Mutations in a minibinder against a CENP-V/GFA domain-containing protein

The target was a CENP-V/GFA domain-containing protein from Venturia.

Target sequence: MATINPPHEYKGSCQCGQVVFKASLSKPLTEPPYRITNCSCSICTRNGILNVYVPRSDVTFLSGWDALKNFRFNTRSVEHKFCPECGSSVLIDPLCFYNGVEGFEKAPDILGLNVRMFEGVDVKKLELTGQGAFATLREMMGSGPA

Starting minibinder sequence: SRMERLIARLESLIQELVRLIAEEEMNERKARSVMRQMLDVLEAMQEENGDDVLDIIADLNHILEAAKFFYENRQ

Structure prediction before any mutation:
Amino acid sequence: MATINPPHEYKGSCQCGQVVFKASLSKPLTEPPYRITNCSCSICTRNGILNVYVPRSDVTFLSGWDALKNFRFNTRSVEHKFCPECGSSVLIDPLCFYNGVEGFEKAPDILGLNVRMFEGVDVKKLELTGQGAFATLREMMGSGPA
Amino acid sequence: SRMERLIARLESLIQELVRLIAEEEMNERKARSVMRQMLDVLEAMQEENGDDVLDIIADLNHILEAAKFFYENRQ
Repeated sequence: MATINPPHEYKGSCQCGQVVFKASLSKPLTEPPYRITNCSCSICTRNGILNVYVPRSDVTFLSGWDALKNFRFNTRSVEHKFCPECGSSVLIDPLCFYNGVEGFEKAPDILGLNVRMFEGVDVKKLELTGQGAFATLREMMGSGPA
Repeated sequence: SRMERLIARLESLIQELVRLIAEEEMNERKARSVMRQMLDVLEAMQEENGDDVLDIIADLNHILEAAKFFYENRQ
């Protein structure tokens, strides 16, 4: 296997080890474009979820993908995937939001990985953001061409 | 209810924004118009329900965060 620039690889697992994955990121998790979102909503605070958003294509599940269970609440817009054996909140998958919607064949296929599942990552050293939809939209509007 | 209609409108606007972002050449003027409309809907939701808006739209906010990542890294 020949690579010019090896990716920054992170291995993650649920508490019981049934679910194991590898995230091959283009840059270290601690650097842009990656942001660690510390959402204050009830599901994220109750389950200790700290999300990094990465392309699905950068993630390989070595085991346990089929064992993950889905939870949806309120708008039921995304799948919160957790390990049913140990209860670990592993990721969110927004792909179902686009199911059946015309024109979404090129839609972004982005996962939110819970960084607490990563091995060797000290969450106390991560820069966390607590952005809500207002701030997110304002940042997006300010970053476009004038 | 009014909140249910606001949620449905927000969902529709997010879907349109994601479609615009996914296009090879994004229509910036249209994208900004959609984002402005989304801010208006969020503002109306806050007036309707106050402090509970984040939990009501938490998953839509996660979708928006994912879209922002894609938007900023389209290359």

All structures and effects on binding described here were computed, not measured.

(1) Glu11Arg, in the binder's first helix, increased predicted affinity over the starting design. Glutamate had rested against the target's Phe97; arginine kept that contact and added a hydrogen bond to the target's Ser77. Its longer reach and hydrogen-donating tip probably suited this pairing of an aromatic ring and a hydroxyl, although contacts also changed elsewhere. This mutant became the running best.

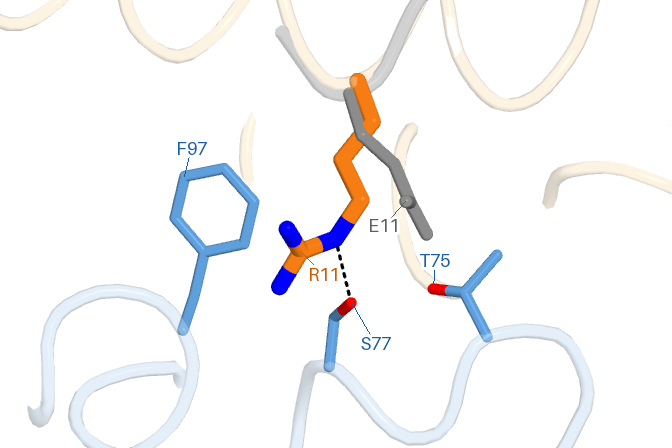
Glu11Arg beside target Thr75, Ser77 and Phe97, with the old side chain in gray, the new one in orange and target residues in blue. In every panel, a dashed line is a polar contact in that particular model; the discussion ignores those that don't recur across predictions.

(2) The mutant combining Met38Ser in the second helix with Ala66Leu in the third came out behind in the prediction. Serine still met the target's Leu137, as methionine had, but offered less nonpolar surface. Leucine retained alanine's contacts with target Tyr53 and Ile110 and reached Pro94, while the binder's nearby Phe69 lost touch with target Pro33. Either thinner packing at position 38 or crowding at 66 could have been responsible. Neither mutation was kept.

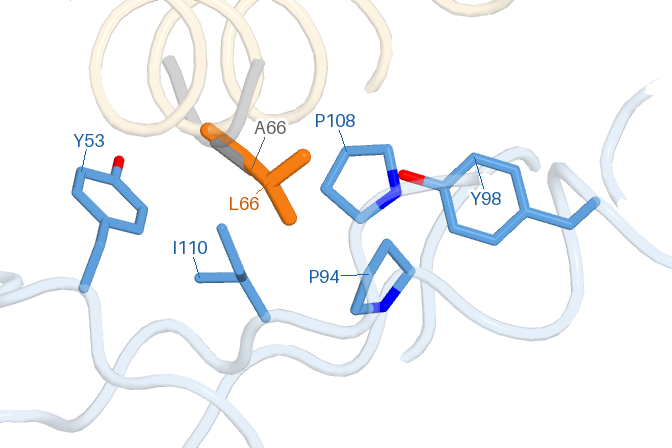
Ala66Leu among target Tyr53, Pro94, Tyr98, Pro108 and Ile110.

(3) With Asn61Gln, in the third helix, predicted affinity was essentially unchanged. Both amides lay against the target's Gly132 and Ala133 and hydrogen-bonded to the Ala133 backbone, and glutamine also bonded to target Thr136. Next door, the binder's His62 exchanged a hydrogen bond to target His80 for one to Tyr53. The longer side chain seemed to redistribute polar contacts without net benefit, and Asn61 stayed.

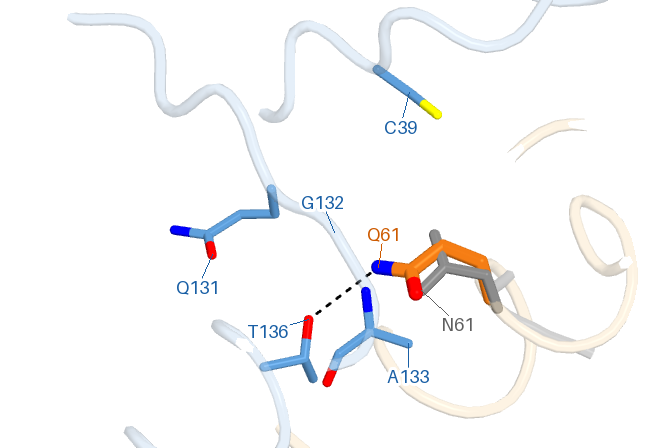
Asn61Gln with target Cys39, Gln131, Gly132, Ala133 and Thr136.

(4) Ile63Val and Lys68Gln, both in the third helix, together raised predicted affinity. Valine kept isoleucine's contact with the target's Phe97 but drew back from Ser77 and Val78. Lysine had formed a salt bridge with target Glu139 while sitting close to the similarly charged Arg35. Neutral glutamine hydrogen-bonded to Glu139, lay against Arg35 and still touched Thr136 and Met140. Relief of charge repulsion was a plausible cause, though the two mutations were not tested apart. Both entered the running best.

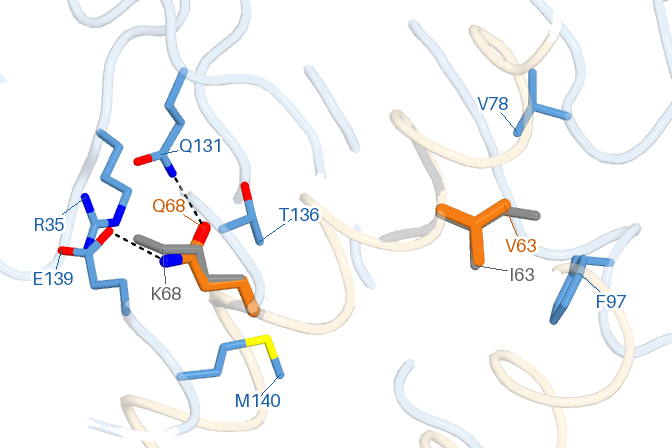
Lys68Gln and Ile63Val with target Arg35, Val78, Phe97, Thr136, Glu139 and Met140.

(5) Ala22Leu in the first helix, paired with Leu64Lys in the third, finished about level with the running best in the prediction. Alanine had only grazed the target's Lys106, whereas leucine settled against Phe104. At position 64, leucine had contacted target Ala133, Thr136 and Leu137; lysine contacted Phe134 and Leu137. Its hydrocarbon stem may have stood in for leucine, or a gain at one site may have masked a loss at the other. The pair was not adopted.

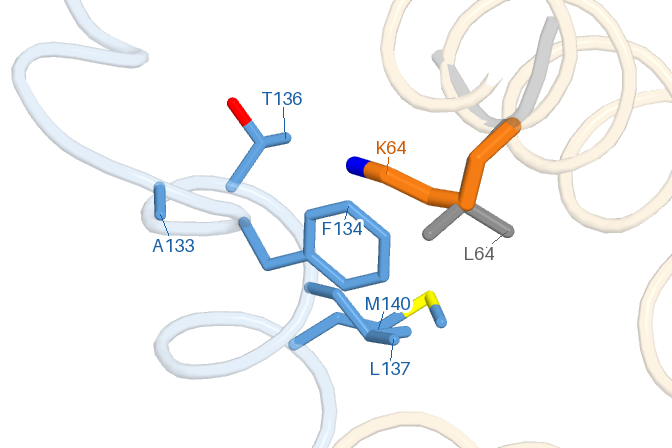
Leu64Lys beside target Ala133, Phe134, Thr136, Leu137 and Met140.

(6) Predicted affinity increased when Leu10Phe in the first helix was combined with Leu54Ala in the third. Leu10 had made no lasting contact with the target, and phenylalanine only brushed its Ala133 and Leu137. Alanine largely gave up leucine's packing on target Ser40 and Cys41. These direct contacts did not explain the gain. A subtle reseating of the helices was possible, since binder Gln15, Asn61 and Glu65 picked up target Val101, Ala133 and Thr37, respectively. Both mutations were carried forward.

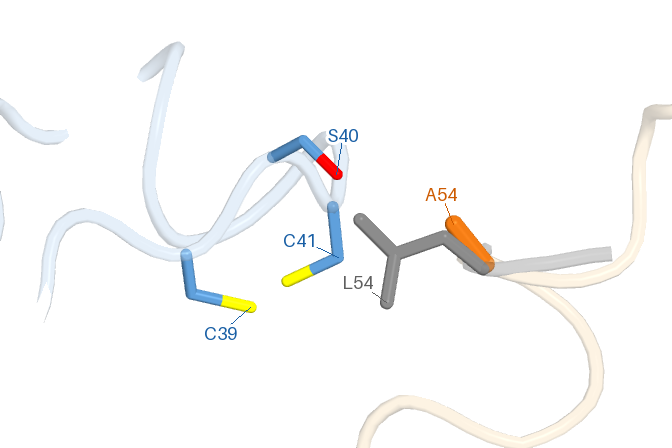
Leu54Ala next to target Cys39, Ser40 and Cys41.

(7) Leu39Val, in the second helix, made little difference to predicted affinity. Valine lay against the target's Phe134 and Leu137 just as leucine had, which suggested that a smaller aliphatic side chain was enough to cover this nonpolar patch. The running best retained Leu39.

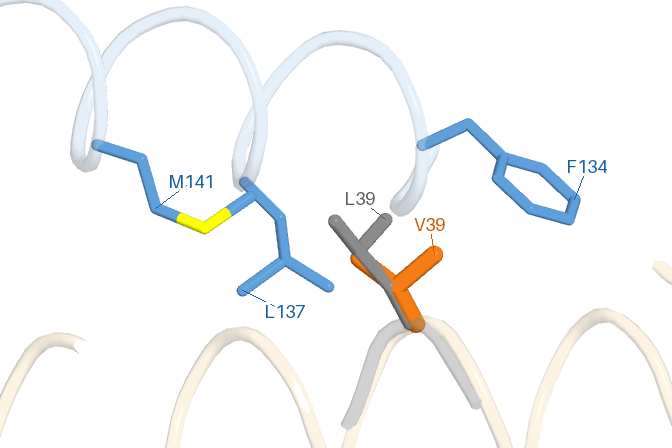
Leu39Val facing target Phe134, Leu137 and Met141.

(8) A mutant carrying Gln46Val in the second helix and Glu65Gln in the third came out roughly even in the prediction. Valine took over glutamine's contact with the target's Phe134. At position 65, glutamine preserved both the packing and the hydrogen bond that glutamate had made with target Tyr53, but no longer touched Thr37. A negative charge therefore appeared dispensable here, at least in this combination. Neither change was retained.

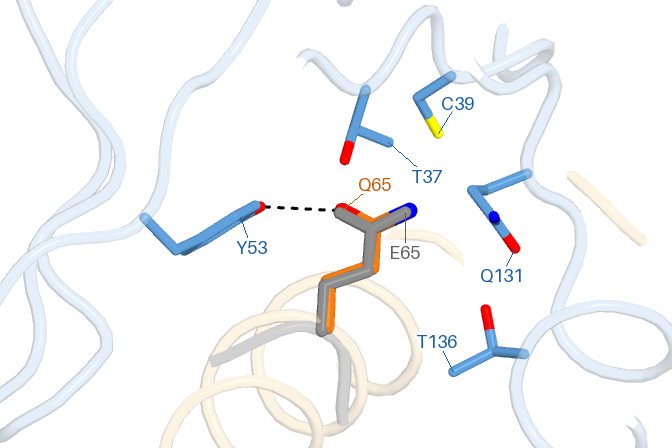
Glu65Gln with target Thr37, Cys39, Tyr53, Gln131 and Thr136.

(9) Phe70Met and Glu72Phe, near the end of the third helix, came out ahead in the prediction. Methionine maintained phenylalanine's contact with the target's Pro108 and extended to Ile110. Position 72 surrendered a salt bridge with target Arg35 and instead laid an aromatic ring against Glu139 and Met140. Added nonpolar contact may have outweighed the ion pair, which is often worth little when exposed to water, but the credit could not be divided between the mutations. This mutant became the running best.

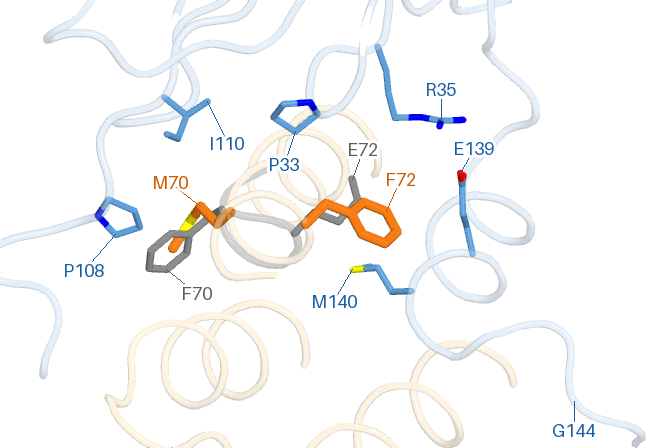
Glu72Phe and Phe70Met with target Pro33, Arg35, Pro108, Ile110, Glu139 and Met140.

(10) Arg19Lys in the first helix, together with Leu64Ser in the third, decreased predicted affinity sharply. Lysine rested on the target's Phe104 as arginine had. Serine, however, made no persistent contact where leucine had by now lain against target Thr136, Leu137 and Met140. The vacated space was the likelier cause, and the earlier tolerance of lysine at position 64 suggested that length and hydrocarbon surface mattered more than leucine itself. Both mutations were discarded.

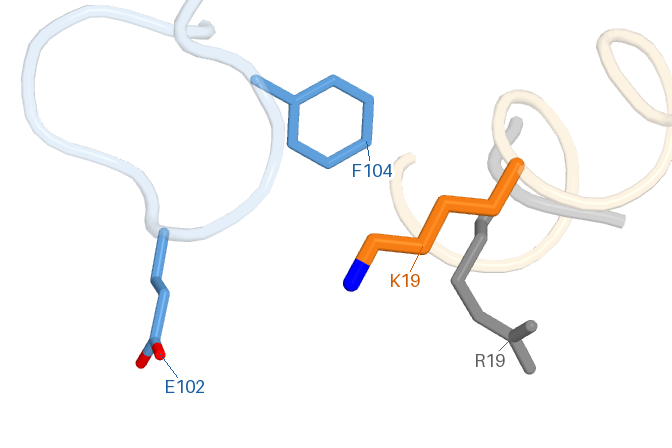
Arg19Lys near target Glu102 and Phe104.

(11) The combination of Arg32Leu in the second helix and Asp59Ala in the third fell far behind in the prediction. Arginine had lain along the target's Met141 and hydrogen-bonded to its backbone; leucine held no stable contact. Aspartate had touched target Phe73 and Asn74 and hydrogen-bonded to the Thr75 side chain and the backbone of Thr75 and Arg76; alanine kept only the Phe73 contact. Each mutation removed an apparent polar anchor, so either or both could have caused the drop. The running best was unchanged.

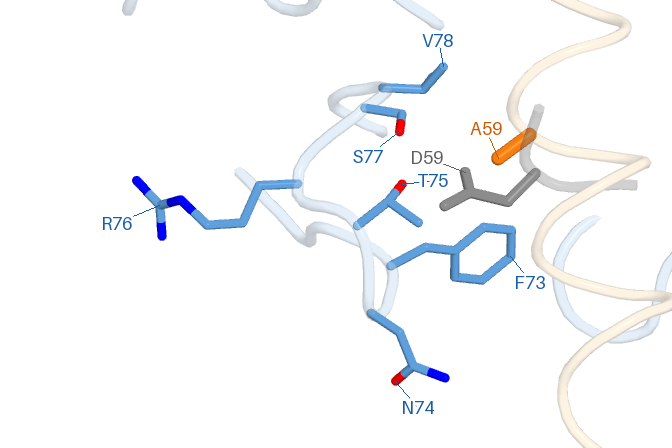
Asp59Ala against the target loop from Phe73 to Val78.

(12) Met35Tyr, in the second helix, produced a large decrease in predicted affinity. Methionine had fitted against the target's Leu137, Met140 and Met141. Tyrosine lost the Met140 contact, and the binder's Arg32 also lost its hydrogen bond to the backbone of target Met141. A rigid ring with a polar tip probably could not follow this nonpolar surface as a flexible chain did. Met35 was kept.

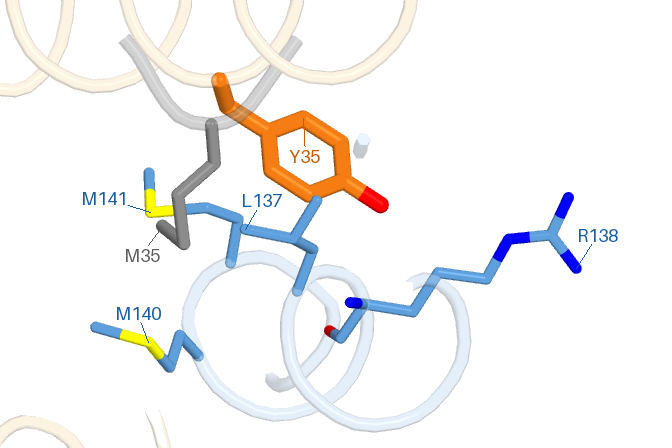
Met35Tyr with target Leu137, Arg138, Met140 and Met141.

(13) For Tyr71Leu, in the third helix, predicted affinity dropped steeply. Tyrosine had packed against the target's Met140 and hydrogen-bonded to its backbone, and the shorter leucine, lacking a hydroxyl, did neither. The binder also shifted on the target: its Arg11 lost the bond to target Ser77, and its Gln15 left target Phe97 and Phe104. Tyr71 thus appeared to help set the position of the whole binder, and it was retained.

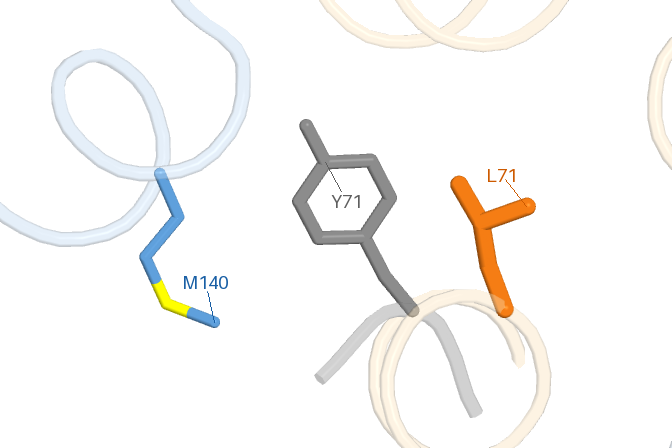
Tyr71Leu beside target Met140.

(14) Gln15Glu and Val18Ile, both in the first helix, lowered predicted affinity. Glutamine had contacted the target's Phe97, Val101 and Phe104. Glutamate kept only Phe104 of these, while touching target Tyr98 and bonding to it through the binder backbone. Isoleucine preserved valine's contacts with target Tyr98 and Phe104 but lost Pro108. This largely nonpolar patch may have disfavored the new charge, the extra bulk or both. Neither mutation was carried forward.

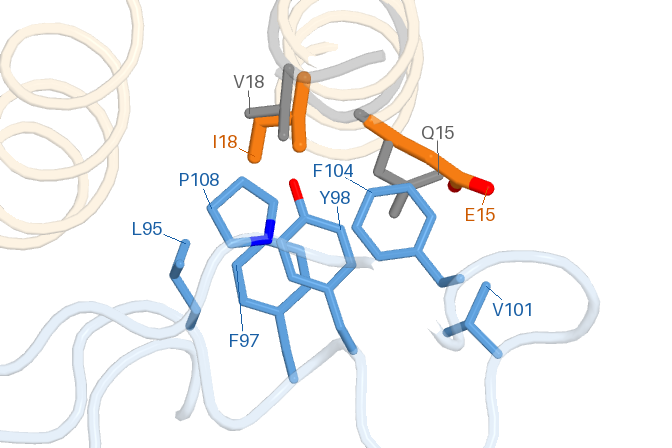
Gln15Glu and Val18Ile with target Leu95, Phe97, Tyr98, Val101, Phe104 and Pro108.

(15) With Ala66Ile and Met70Trp in the third helix, the design came out behind in the prediction. Isoleucine added the target's Pro94 to alanine's contacts with Tyr53 and Ile110, as leucine had earlier. Tryptophan stayed on target Pro108 but lost methionine's contact with Ile110. Both mutants with a larger residue at position 66 had now fared worse, hinting at limited room, although each carried a second mutation. The running best stood.

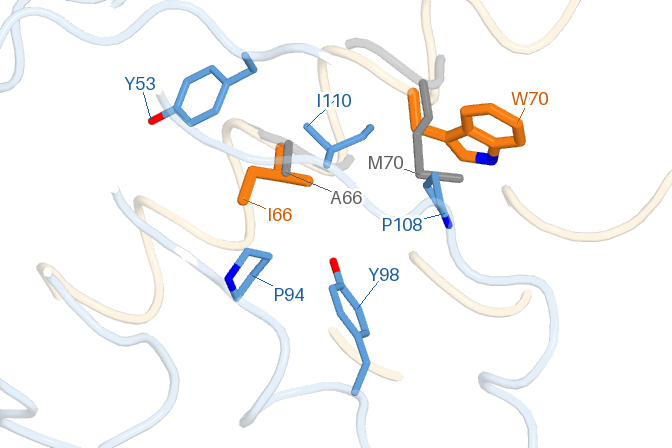
Ala66Ile and Met70Trp among target Tyr53, Pro94, Tyr98, Pro108 and Ile110.

(16) Glu65Val, in the third helix, decreased predicted affinity greatly. Valine still touched the target's Tyr53 but lost glutamate's hydrogen bond to it and the contact with Thr37. Farther away, binder Arg11 lost its bond to target Ser77, and binder Gln15 left target Phe97 and Phe104. Because glutamine had also lost Thr37 yet was tolerated, the missing hydrogen bond seemed the more likely cause, perhaps compounded by valine's poor fit to helices. Glu65 remained.

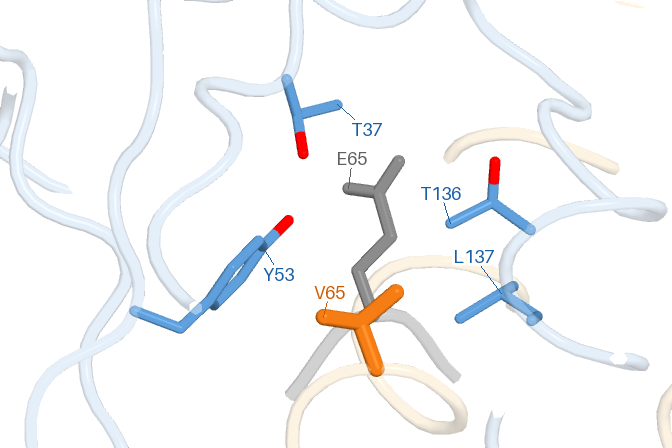
Glu65Val with target Thr37, Tyr53, Thr136 and Leu137.

The best design overall was the mutant from paragraph 9, carrying Leu10Phe, Glu11Arg, Leu54Ala, Ile63Val, Lys68Gln, Phe70Met and Glu72Phe. Its predicted affinity was far higher than that of the starting design, and its interface was modelled with confidence.

Final minibinder sequence: SRMERLIARFRSLIQELVRLIAEEEMNERKARSVMRQMLDVLEAMQEENGDDVADIIADLNHVLEAAQFMYFNRQ

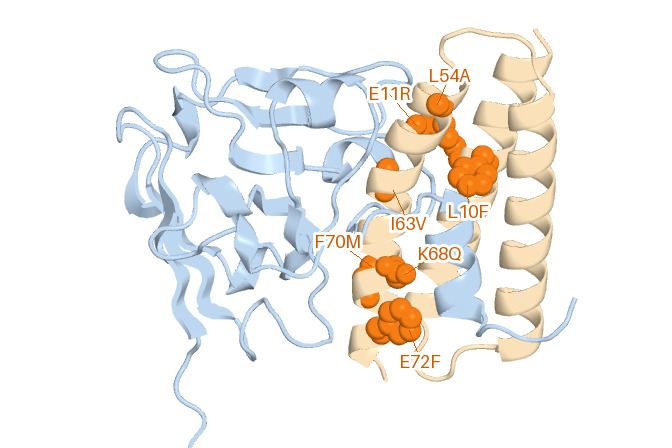
The whole final complex, with the target in pale blue, the binder in pale orange and side chains that differ from the start as orange spheres.

The predictions favored a binder that covered the target's helical Phe134–Met141 surface with well-fitted nonpolar groups: flexible methionine at binder position 35, leucine or valine at 39, and a side chain with substantial hydrocarbon surface at 64. Polar anchors appeared to hold this packing in place, notably Tyr71 on the backbone of target Met140 and glutamate or glutamine at 65 bonding to target Tyr53. Arg11, reaching target Ser77, was favored, as was keeping Arg32 and Asp59, which were tested only together. Paired mutations gave more tentative support to neutral glutamine at 68 near target Arg35, with valine at 63, and to methionine at 70 with phenylalanine at 72.

The predictions argued most clearly against tyrosine at 35, leucine at 71 and valine at 65. Less certainly, they disfavored serine at 64, added bulk at 66, and extra charge or bulk at 15 and 18, opposite the target's aromatic Phe97, Tyr98 and Phe104.